# Tuning a nanobody against a YCII-related protein

The starting design is a nanobody that sits against a YCII-related domain-containing protein from Alphaproteobacteria, mainly through its long CDR3 loop. All structures and binding effects here are computed, not measured.

Target: MSVETHYLAVFTSDKTGPKWRAWRAMSEAEQAETARRGVAAVAAWEEAHRDSIVFQGGPLGPTKRIGDDGAVTDMVNLLTVFMVVRADSHEAAARLFENHPHMSIFVCDGVEVMPVLG

Starting nanobody: EVQLVESGGGLVQPGGSLTLSCAASGFDIEFFFIAWYRQAPGKKRELVAGIANKSNTYYMDSVKGRFTISRDNAKNSVYLQMNSLRAEDTAVYYCATGPNGLMPAFGDGDQFPLWGQGTLVTVSS

Numbering is sequential along each chain, not an antibody scheme. CDR3 covers target W20, W23, P59 and F106, and its D110 forms a salt bridge with target R24. CDR1 meets target V39 and Q56, while CDR2 reaches target F55 and G57.

## Trial 1: G101S

Problem: Binder G101 only grazes target V81, H102, V107 and C108. What does adding a small polar side chain do?

Solution: The variant is more likely to bind, by the model, and becomes the current lead. Serine rests against target H102 and hydrogen-bonds to it, probably using space that glycine leaves empty.

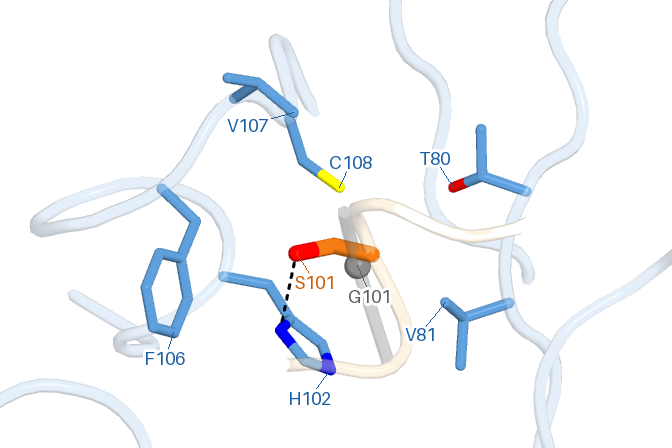
G101S near target V81, H102 and V107, with the old residue gray, the new orange and the target blue. The close-ups each come from a single predicted structure, whose polar contacts are dashed; a bond that most other predictions lack is treated as absent in the text.

## Trial 2: A105S

Problem: Binder A105 lies against target K15 and W20. Does a hydroxyl matter here?

Solution: The model finds binding about as likely, so alanine stays. Serine hydrogen-bonds to target K15 but gives up the packing, apparently an even trade.

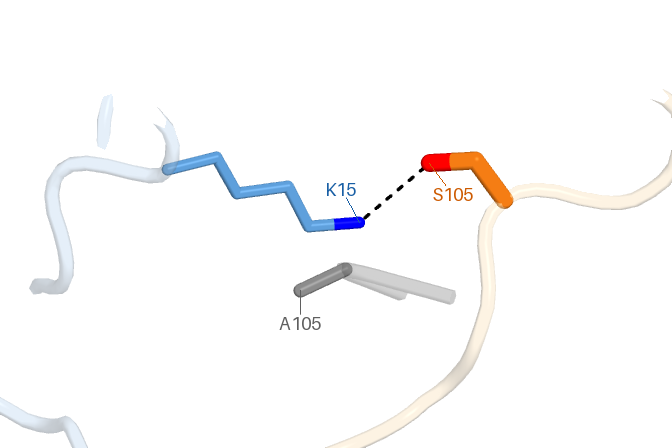
A105S beside target K15, with the old binder overlaid on the new pose.

## Trial 3: F27L/F31M

Problem: Binder F27 contacts target V39, and binder F31 contacts target Q56. What if both rings become aliphatic chains?

Solution: Binding becomes far less likely, by the model. L27 has no stable partner, and M31 merely brushes target A43. Hydrogen bonds to target G57 and H102 disappear, as does packing on F55. The rings may steady the pose, but their effects cannot be separated.

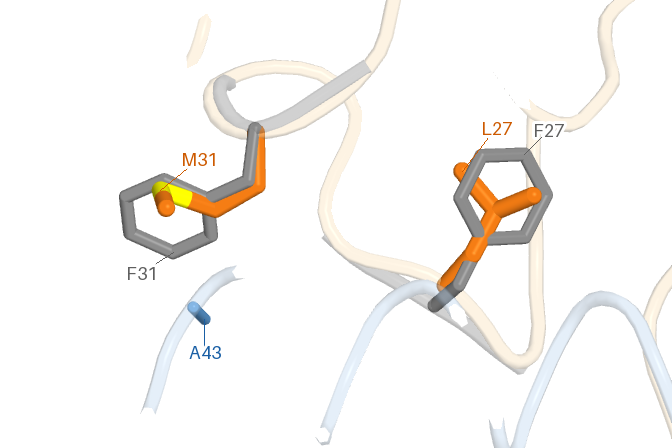
F27L/F31M with target A43, the old binder overlaid on the new pose.

## Trial 4: L102R/P113L

Problem: Binder L102 touches target W20, W23 and V107, while binder P113 touches target W23, Q31 and A35. How do arginine and leucine fare?

Solution: The model rates this pair far less likely to bind and finds no reliable placement. Charge in a hydrophobic patch, loss of proline's rigidity, or both could be responsible.

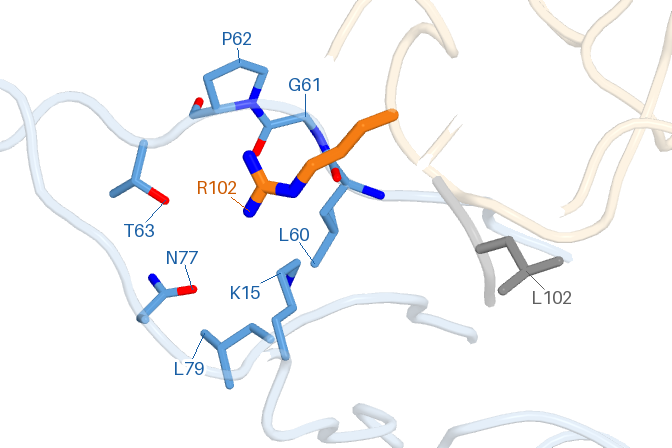
L102R overlaid on the earlier pose, with target K15, L60 and N77.

## Trial 5: P99K

Problem: Binder P99 rests on target F106. What follows from substituting lysine?

Solution: By the model, the variant is far less likely to bind, and its position is uncertain. A flexible, charged chain probably replaces proline poorly against an aromatic ring.

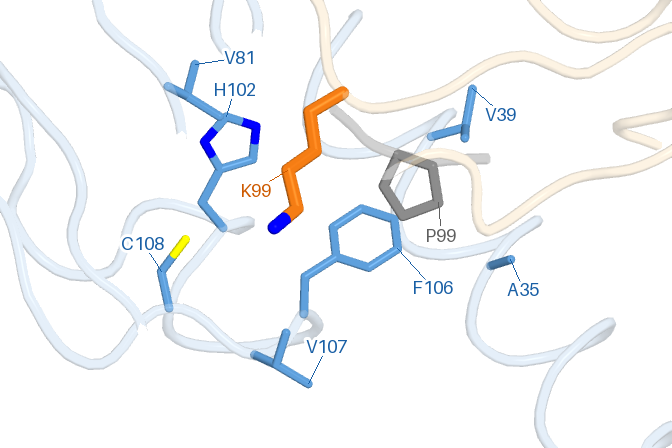
P99K among target A35, V39 and F106.

## Trial 6: F31Q

Problem: Binder F31 leans on target Q56. How does a polar amide compare?

Solution: It leaves the design far less likely to bind, by the model. Glutamine finds no lasting contact, and binder A105 leaves target K15. Seemingly, nothing compensates for the ring's lost packing.

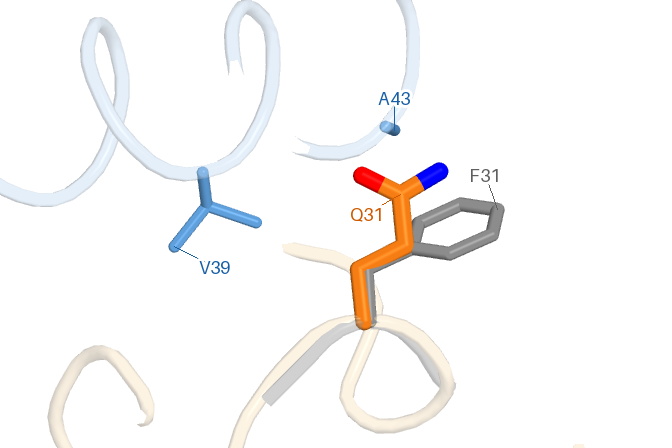
F31Q near target V39 and A43, with the old binder overlaid on the new pose.

## Trial 7: Q111H

Problem: Binder Q111 just skims target E28. What difference does histidine make?

Solution: Binding is about equally likely, by the model, and the current lead stands. Histidine holds no steady contact, suggesting a peripheral position.

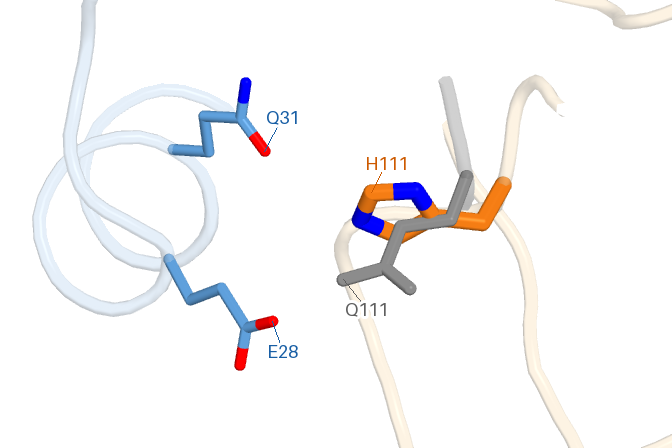
Q111H near target E28 and Q31.

## Trial 8: P113H

Problem: Binder P113 nestles among target W23, Q31 and A35. What does a larger, polar ring do?

Solution: The model judges binding far less likely. Histidine keeps only target Q31, and contacts elsewhere with target H102, K15 and A32 vanish. Proline's compact shape probably helps seat the whole loop.

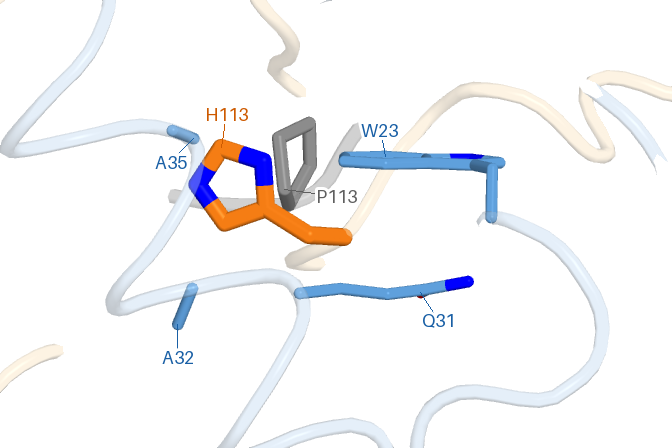
P113H beside target W23, Q31, A32 and A35.

## Trial 9: M103D

Problem: Binder M103 lies on target P59. What happens with a short, acidic side chain?

Solution: This design is far less likely to bind, by the model, which cannot place it confidently. Aspartate is costly to strip of water and probably suits proline's nonpolar ring poorly.

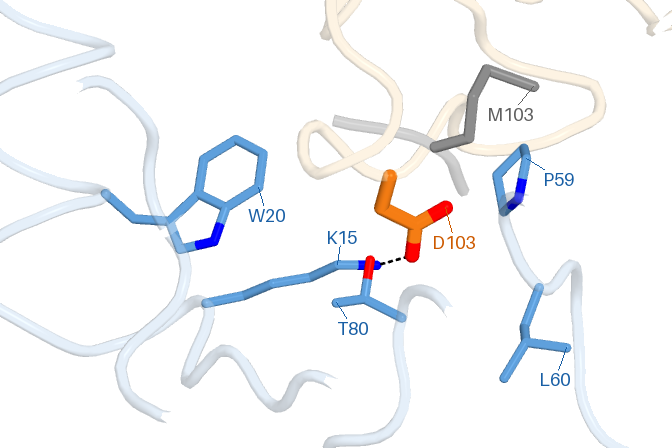
M103D near target K15, P59 and L60.

## Trial 10: M103R

Problem: What if binder M103, still against target P59, becomes long and positively charged instead?

Solution: Again the model makes binding far less likely, with no dependable pose. Since both charges fail, methionine's nonpolar character seems to matter.

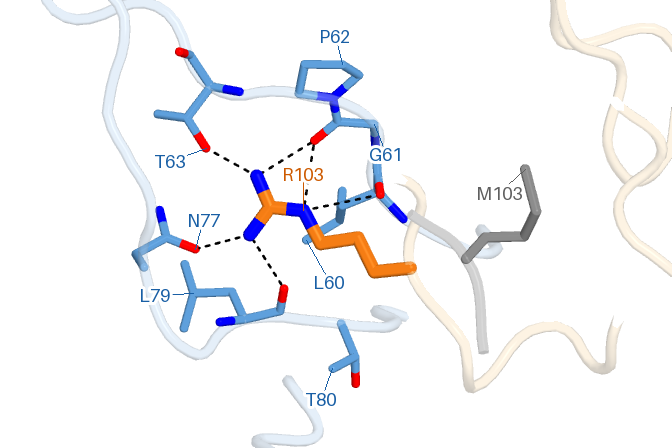
M103R near target L60, P62 and L79.

## Trial 11: P104G

Problem: Binder P104 scarcely reaches target L60. What comes of removing its ring?

Solution: The variant is less likely to bind, by the model. Glycine grazes target K15, L60 and G61. Binder P99 gains target A35, but packing elsewhere on target F55 and K15 is lost. Proline may serve mainly to shape the loop.

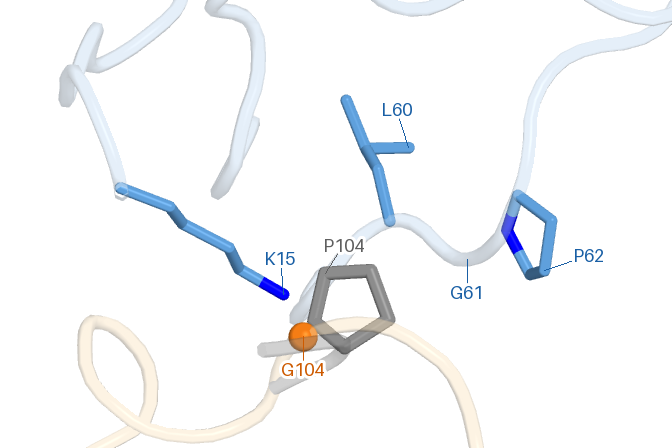
P104G beside target K15, L60 and G61.

## Trial 12: L102D

Problem: Binder L102 sits among target W20, W23 and V107. How does aspartate, similarly branched but charged, compare?

Solution: Far less likely to bind is the model's verdict, and no trustworthy pose emerges. These hydrophobic neighbours presumably offer little to stabilize a buried charge.

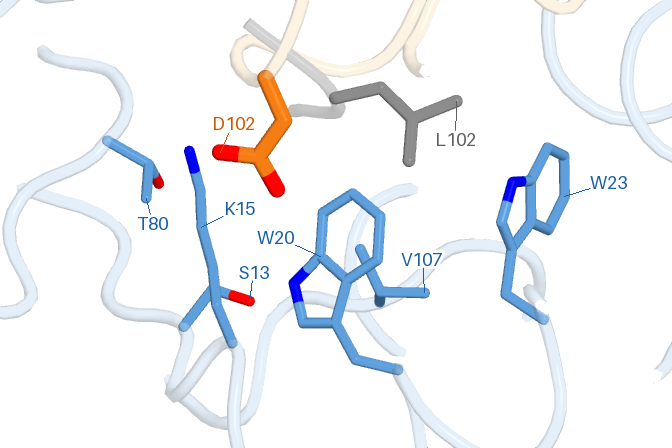
L102D among target W20, W23 and V107.

## Trial 13: F31R/L102M

Problem: Binder F31 touches target Q56, and binder L102 touches target W20, W23 and V107. What do arginine and methionine do together?

Solution: The pair is more likely to bind, by the model, and joins G101S in the current lead. Arginine packs against target Q56, hydrogen-bonds to it and forms a salt bridge with target E46. Methionine keeps leucine's partners, while CDR2 loses its contacts with target F55 and G57. The new polar bonds plausibly explain the gain, but neither mutation is tested alone.

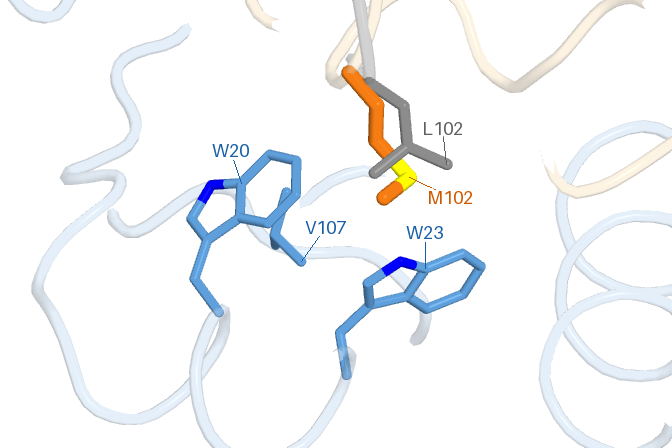
L102M among target W20, W23 and V107.

## Trial 14: F32Y

Problem: Binder F32 presses on target V39. What does a hydroxyl on its ring change?

Solution: The model finds binding more likely, so the current lead takes on F32Y. Tyrosine still meets target V39, while binder D108 loses a salt bridge with target K15. These contacts do not explain the gain.

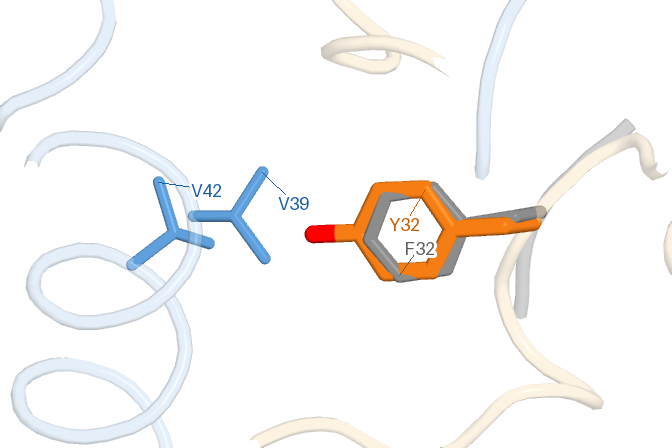
F32Y beside target V39 and V42.

## Trial 15: A105L

Problem: Binder A105 now rests on target W20. What does a bigger hydrophobic side chain bring?

Solution: By the model, binding is far less likely, and alanine stays. Leucine touches both target K15 and W20, so contacts alone give no explanation. Its bulk may strain the loop where smaller serine is tolerated.

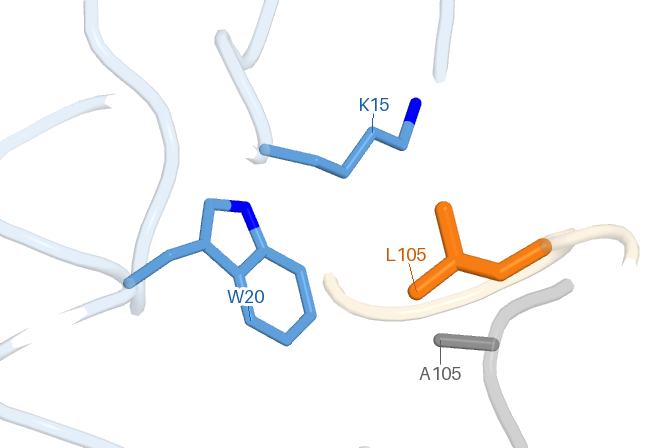
A105L beside target K15 and W20.

## The final design: F31R/F32Y/G101S/L102M

The best design carries the mutations from trials 1, 13 and 14. By the model, it is far more likely to bind than the starting nanobody, and its interface is confidently predicted.

Final nanobody: EVQLVESGGGLVQPGGSLTLSCAASGFDIERYFIAWYRQAPGKKRELVAGIANKSNTYYMDSVKGRFTISRDNAKNSVYLQMNSLRAEDTAVYYCATGPNSMMPAFGDGDQFPLWGQGTLVTVSS

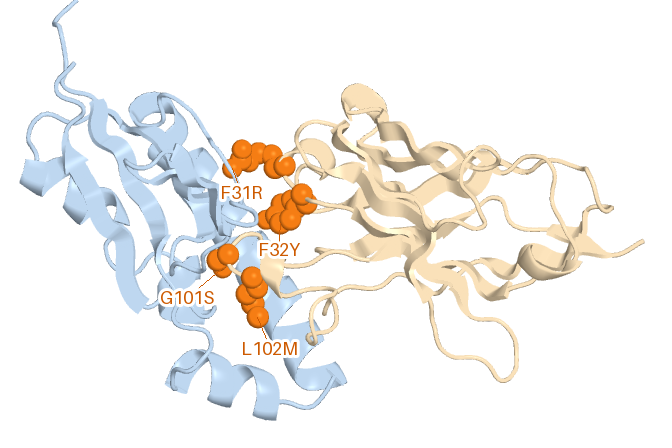
The final complex, with the target pale blue, the binder pale orange and the mutated side chains as orange spheres.

## What this target wants

The predictions favor a largely nonpolar CDR3 surface: binder M102 against target W20, W23 and V107, binder P99 against target F106, and binder P113 against target W23, Q31 and A35. They also favor keeping methionine at binder 103, proline at 104 and a small residue at 105. In CDR1, aromatic F27 and Y32 cover target V39.

Polar side chains are favored where they reach a partner: binder S101 with target H102, binder R31 with target E46 and Q56, and the unchanged binder D110 with target R24. On the binder, the predictions argue against charge at 99, 102 or 103, bulk at 105, replacing the CDR3 prolines, and giving up a CDR1 ring without gaining contacts in return.